Q: The target is an SHSP domain-containing protein from Pseudomonadota: MRSHDQSLWVWAEALDLLRAGEQLQRRFFTLAGLQSVTCWVPAVDVYDEGDELKVVVALPGVDSGHLEVLVDDEGLAVRGERPMPSTSQHAAIHRLEIPYGRFERRIELPGRDFHVHEQFLENGCLVVVLRQP

The starting antibody Fv, numbered sequentially along each chain, is: VH: EVQLVESGGGLVQPGRSLRLSCTASGFTLSKYSMDWVRQAPGKGLEWVAEIVSNSNNLHTEYAESVKGRFTISRDDSKSIVYLQMNSLRTEDTALYYCTRYNMGIKEGTSLNIMDVWGKGTTVTVSS VL: DIQMTQSPSSVSASVGDRVTITCRASQSIRDYLNWYQQKPGKAPKLLIYKVSNLQSGVPSRFSGSGSGTDFTLTISSLQPEDFASYFCQQDHSYPKTFGGGTKVEME

A: All structures and outcomes here are computed predictions, not measurements.

Q: VH Gly108 in CDR-H3 forms a backbone hydrogen bond with target Leu121. Does Gly108 to Trp strengthen or weaken binding?

A: It is predicted to weaken it. No reliable complex emerges; perhaps the bulky indole cannot fit so close to the target strand.

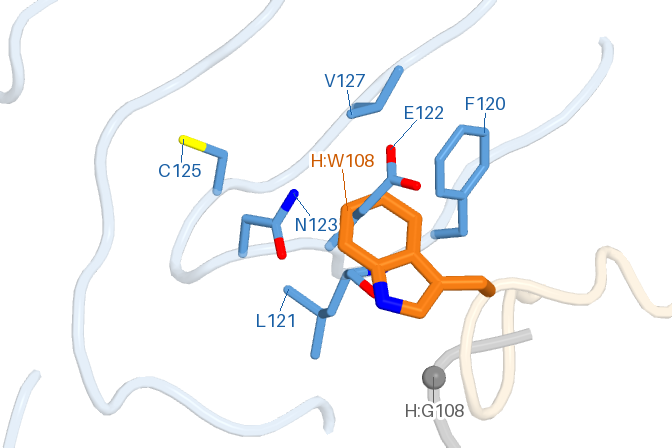
VH Gly108 to Trp overlaid on the reference pose, old residue gray and new orange, with target residues including Phe120 and Leu121 in blue. In every panel, a dashed line is a polar contact in that particular model; some don't hold up in repeat predictions, and the text doesn't count them.

Q: VH Met103 rests on target Val116, VH Ser110 on Glu118, and both hydrogen-bond to Gln119. Met103 to Arg with Ser110 to Thr: good idea or bad?

A: Bad idea; predicted binding drops, and the pose is uncertain. A charge beside hydrophobic Val116 or crowding from threonine's methyl group could be responsible.

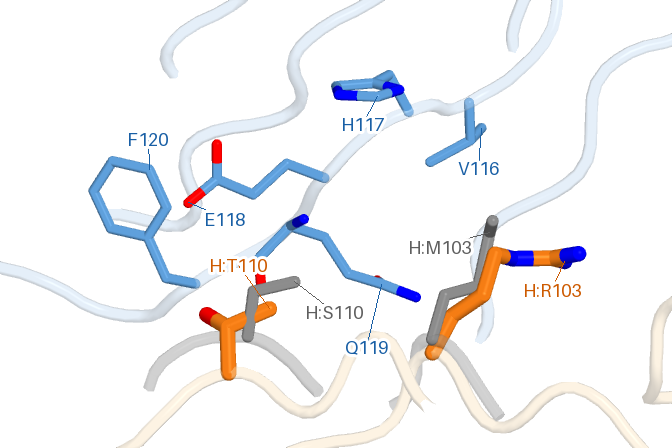
VH Met103 to Arg and Ser110 to Thr overlaid on the reference pose, beside target Val116 through Phe120.

Q: VH Asn57 grazes target Asp72 and Asp73, while VL Arg30 forms a salt bridge with target Glu52. Do Asn57 to Ser and Arg30 to Lys make a weaker binder?

A: Not weaker, just about equivalent in the prediction. The serine brushes target Asp113 and the lysine only skims Glu52, suggesting that the bridge matters little.

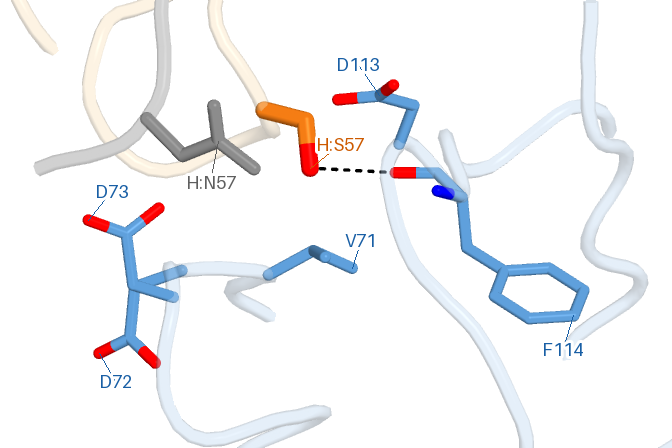
VH Asn57 to Ser near target Asp72, Asp73 and Asp113.

Q: Is binding impaired by VL Arg30 to Lys alone, at that same Glu52 bridge?

A: No, it is predicted to be preserved. Here lysine keeps both the bridge and arginine's closeness to the like-charged target Arg131, so the electrostatics probably change little.

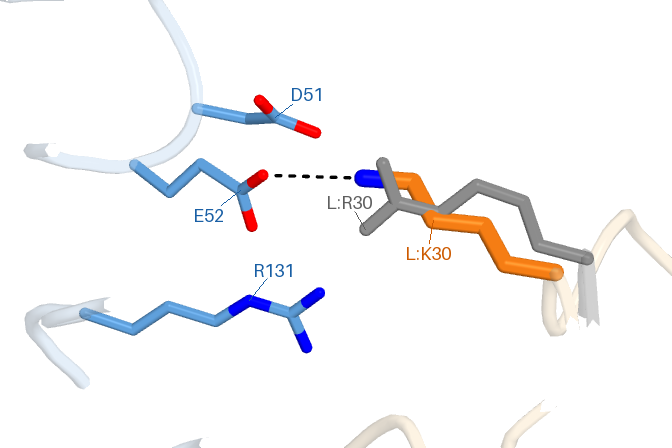
VL Arg30 to Lys near target Glu52 and Arg131.

Q: VH Thr109 lightly contacts target Phe120, and VH Asn112 hydrogen-bonds to the backbone of target His117. Do Thr109 to Ile and Asn112 to His weaken the interaction?

A: Yes, the modelled interaction weakens, with no dependable pose. Histidine may fail to reproduce the amide's hydrogen bond, though the isoleucine could also contribute.

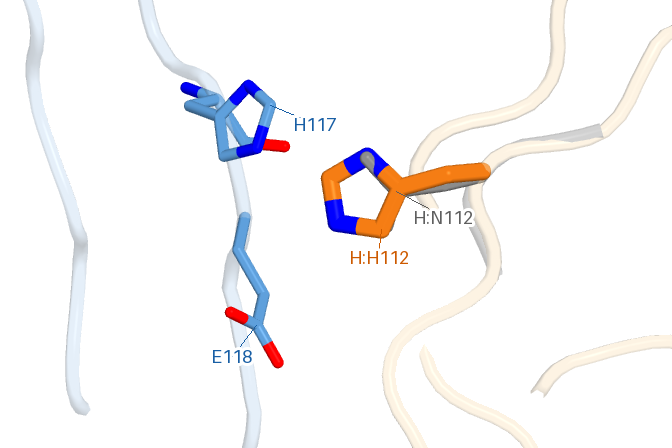
VH Asn112 to His overlaid on the reference pose, near target His117 and Glu118.

Q: VH Gly104 just reaches target Gln119. VL Tyr32 lies against target His117 and Glu118, hydrogen-bonding to the latter. Do Gly104 to Ala and Tyr32 to Trp strengthen or weaken binding?

A: They are predicted to weaken it. The new contacts are uncertain, but both mutations add bulk where room may be limited.

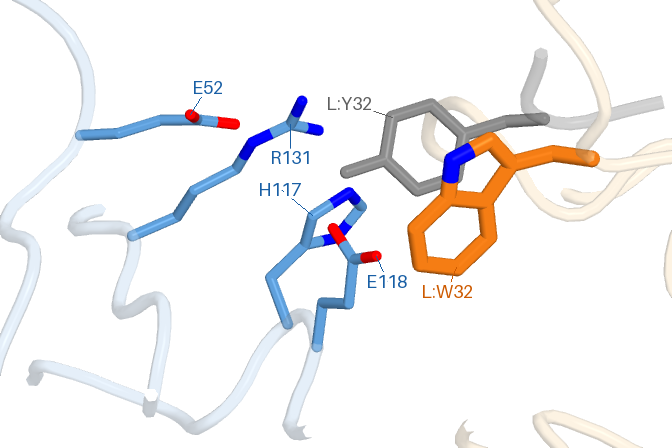
VL Tyr32 to Trp near target His117, Glu118 and Arg131.

Q: VH Val52 in CDR-H2 hardly reaches target His115. Is Val52 to Met a good idea or a bad one?

A: Good idea; predicted affinity rises sharply, and this mutant replaces the start as the reference. Methionine lies against His115. Nearby, VH Ser55 gains a backbone hydrogen bond with target Val71, while VH Asn56 meets His115 and bonds to the backbone of target Val116. The longer side chain may help seat the whole loop.

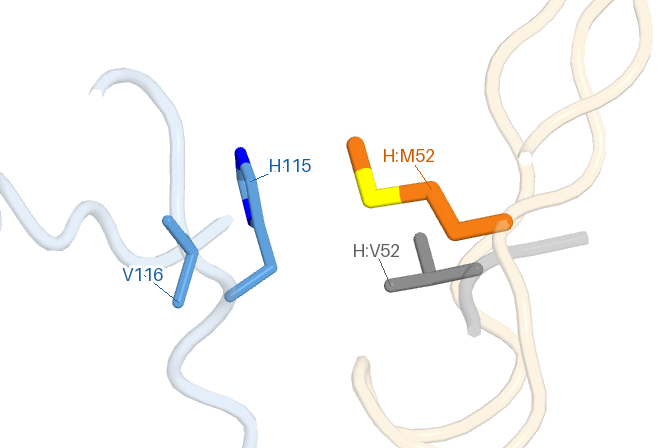
VH Val52 to Met near target His115 and Val116.

Q: VH Ser55 also rests on target Leu70, and VH Gly108 still pairs with target Leu121. Would Ser55 to Ile with Gly108 to Glu make a weaker binder?

A: Not weaker; predicted binding is about level, so the reference stays. Both backbone bonds survive and glutamate leans on Leu121, though VH Ser110 loses its bond to target Gln119. Backbone pairing apparently tolerates these side chains, so glycine is not essential.

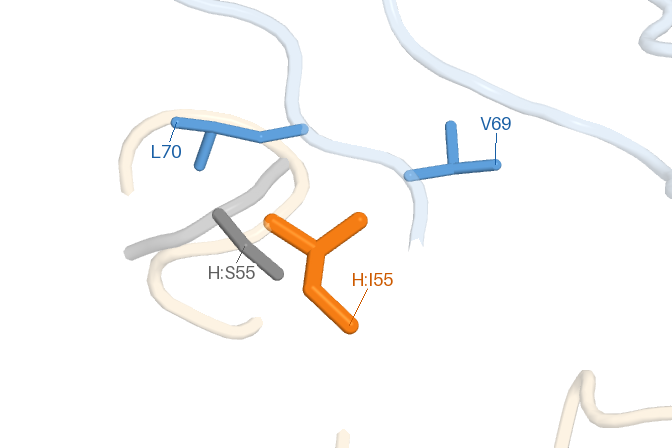
VH Ser55 to Ile near target Val69 and Leu70.

Q: VH Met52 contacts target His115, and VL Arg30 pairs with target Glu52. Is binding impaired by Met52 to Gln with Arg30 to Asp?

A: Yes, it is predicted to be severely impaired, with no convincing pose. Aspartate may be repelled by Glu52, and glutamine may seat the loop less well, but their effects cannot be separated.

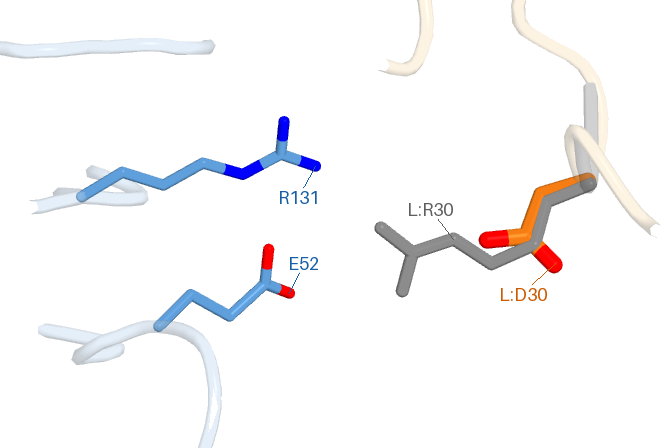
VL Arg30 to Asp overlaid on the reference pose, near target Glu52 and Arg131.

Q: With VH Met52 on target His115 and VH Met103 on target Val116 and His117, do Met52 to Asn and Met103 to Leu weaken the interaction?

A: No, the modelled interaction tightens, making this the reference. Asparagine only grazes His115, while leucine keeps the Val116 contact and the backbone bond to target Gln119. These contacts do not explain the gain, and neither mutation can take sole credit.

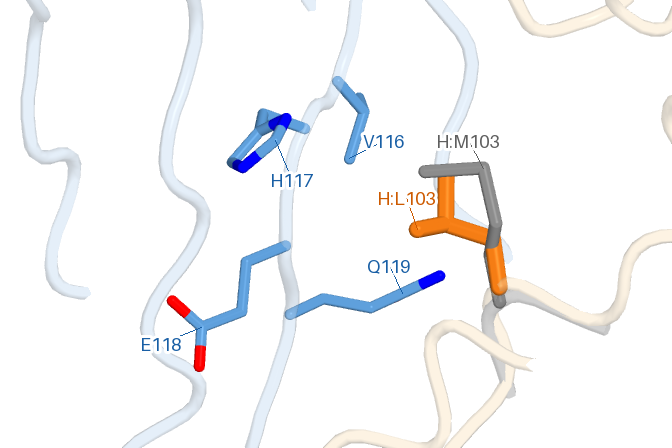
VH Met103 to Leu beside target Val116 through Gln119.

Q: VH Asn57 now hydrogen-bonds to the backbone of target Phe114, and the VL Asp91 backbone to target His117. Do Asn57 to Ser and Asp91 to Tyr strengthen or weaken binding?

A: They are predicted to weaken it greatly. Both bonds persist, so the contacts leave the drop unexplained. Tyrosine might disturb CDR-L3, but the serine's earlier tolerance came with different contacts and does not clear it.

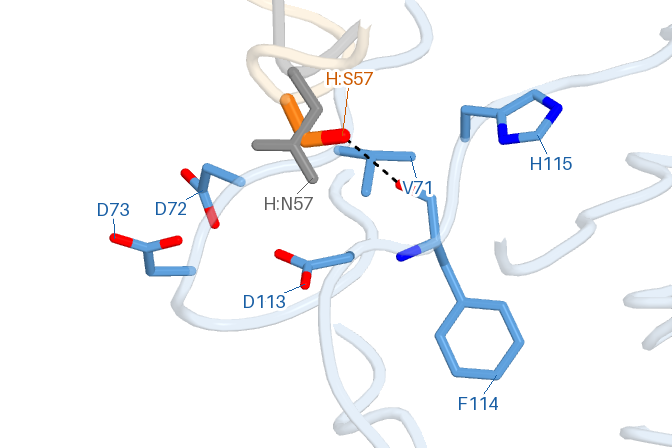
VH Asn57 to Ser near target Val71, Phe114 and His115.

Q: VH Asn54 makes only glancing contact with target Val71. Asn54 to Lys: good idea or bad?

A: Neither, really. Predicted binding holds steady, and the reference is unchanged. Lysine also just brushes Val71, probably leaving its charge in solvent.

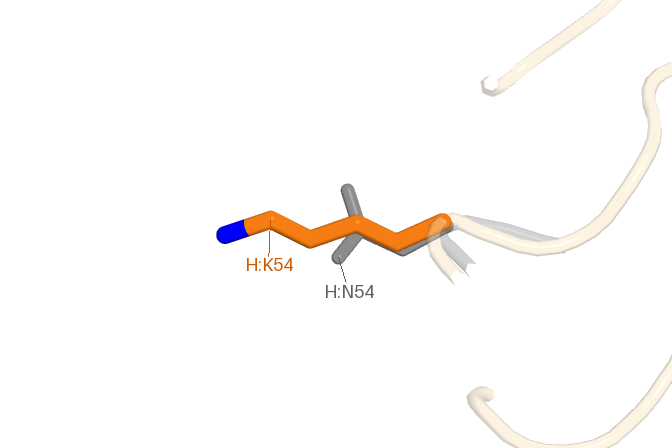
VH Asn54 to Lys, with no target residue close enough to draw.

Q: VH Ile105 nestles among target Ser64, Gln119, Phe120 and Leu121, and VH Asn57 bonds to target Phe114. Do Ile105 to Phe and Asn57 to Ser make a weaker binder?

A: Yes, a weaker binder is predicted. Phenylalanine additionally reaches target Leu67 and Leu126 but loses a backbone bond to Ser64, and the serine bonds to target Val71 instead of Phe114. The extra packing may not repay the altered hydrogen bonding.

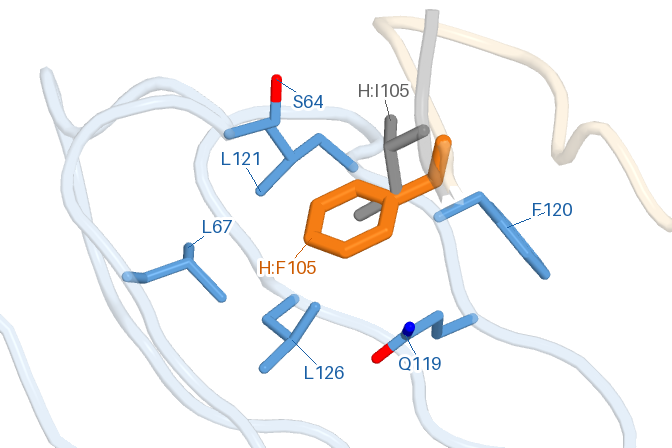
VH Ile105 to Phe among target Ser64, Leu67, Leu121 and Leu126.

Q: VL Tyr32 still contacts target His117 and Glu118, and VH Asn54 skims target Val71. Is binding impaired by Tyr32 to Leu with Asn54 to Lys?

A: Not at all; predicted binding is enhanced, and this becomes the reference. Lysine remains peripheral and is neutral alone, so leucine probably drives the gain. It rests on Glu118 without tyrosine's hydrogen bond, and VL Asp91 loses its bond to His117. However, VH Ser110 now bonds to Glu118, and VL Arg30 leaves target Glu52 and Arg131 to form a salt bridge there. The smaller side chain may open this carboxylate to better partners.

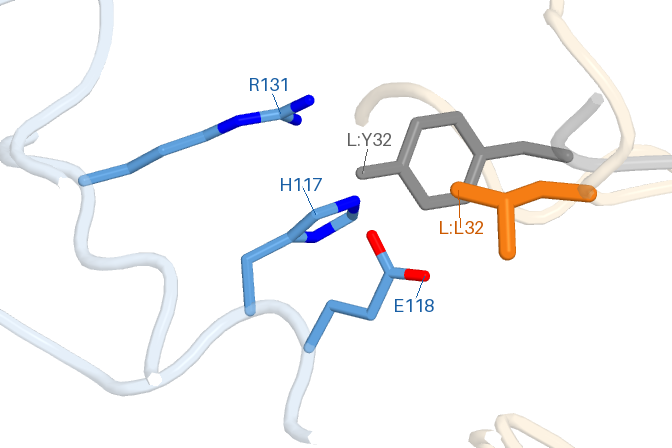
VL Tyr32 to Leu near target His117, Glu118 and Arg131.

Q: VH Ile105 sits between target Ser64 and Leu121, and VH Ser110 bonds to target Glu118. Do Ile105 to Leu and Ser110 to Val weaken the interaction?

A: Yes, the predicted interaction weakens sharply, leaving no trustworthy pose. Valine has no hydroxyl to offer Glu118, and leucine's different branching may fit poorly.

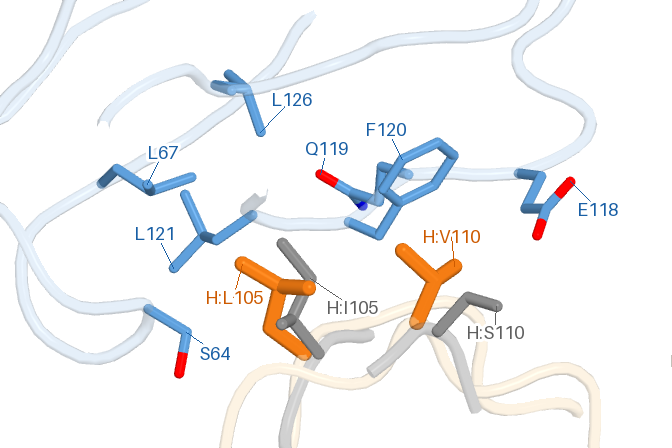
VH Ile105 to Leu and Ser110 to Val overlaid on the reference pose, near target Ser64 and Glu118 through Leu121.

Q: VH Asn56 contacts target His115 and bonds to the Val116 backbone, while VH Ser110 holds target Glu118. Do Asn56 to Leu and Ser110 to Tyr strengthen or weaken binding?

A: They are predicted to weaken it greatly, and the antibody cannot be placed reliably. Leucine cannot supply the amide's hydrogen bond, and tyrosine may be too large for serine's place; either could account for the loss.

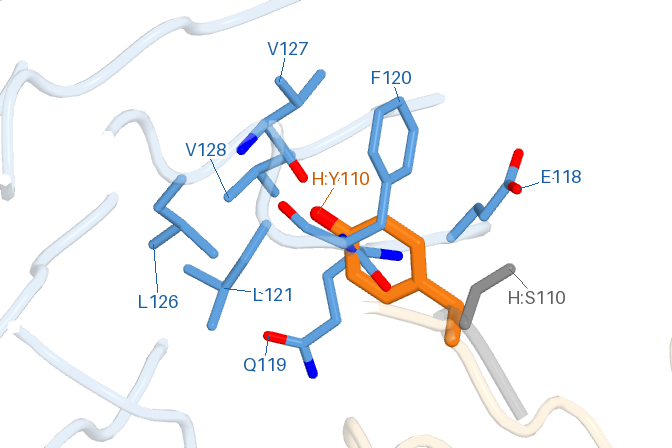
VH Ser110 to Tyr overlaid on the reference pose, near target Glu118, Gln119 and Phe120.

Q: Which design comes out best overall?

A: The one carrying VH Val52 to Asn, Asn54 to Lys and Met103 to Leu, plus VL Tyr32 to Leu. Its predicted binding is far better than the start's, with moderate confidence in the modelled interface.

Its sequence is: VH: EVQLVESGGGLVQPGRSLRLSCTASGFTLSKYSMDWVRQAPGKGLEWVAEINSKSNNLHTEYAESVKGRFTISRDDSKSIVYLQMNSLRTEDTALYYCTRYNLGIKEGTSLNIMDVWGKGTTVTVSS VL: DIQMTQSPSSVSASVGDRVTITCRASQSIRDLLNWYQQKPGKAPKLLIYKVSNLQSGVPSRFSGSGSGTDFTLTISSLQPEDFASYFCQQDHSYPKTFGGGTKVEME

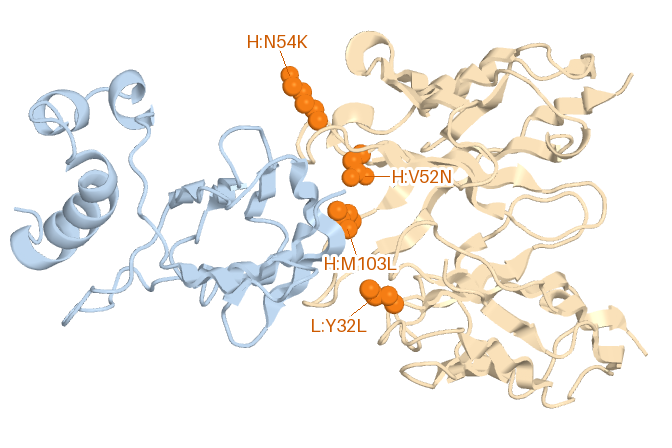
The final complex, target pale blue and binder pale orange, with side chains that differ from the start as orange spheres.

Q: What does this target want from a binder?

A: The predictions favor hydrogen bonds along the target strand from Phe114 to Leu121, supported by compact hydrophobic packing. VH Asn56, Asn57 and Asn112 offer small amides to its backbone, and VH Gly108 pairs with it directly. Aliphatic VH Leu103 and Ile105 cover target Val116 and the patch around Leu121, while the rings of VH His59 and VL Tyr94 meet target His115. Target Glu118 is best served by a small hydroxyl at VH Ser110, positive VL Arg30 and Lys50, and a modestly sized VL Leu32. At VH position 52, both methionine and asparagine appear in improved mutants, so no single chemistry is established.

The predictions argue against tryptophan at VH position 108. More tentatively, because these mutations come in pairs, they disfavor replacing VH Asn56, Ile105, Ser110 or Asn112, putting a positive charge at VH 103 or a negative one at VL 30, and adding aromatic bulk at VL 32 or 91.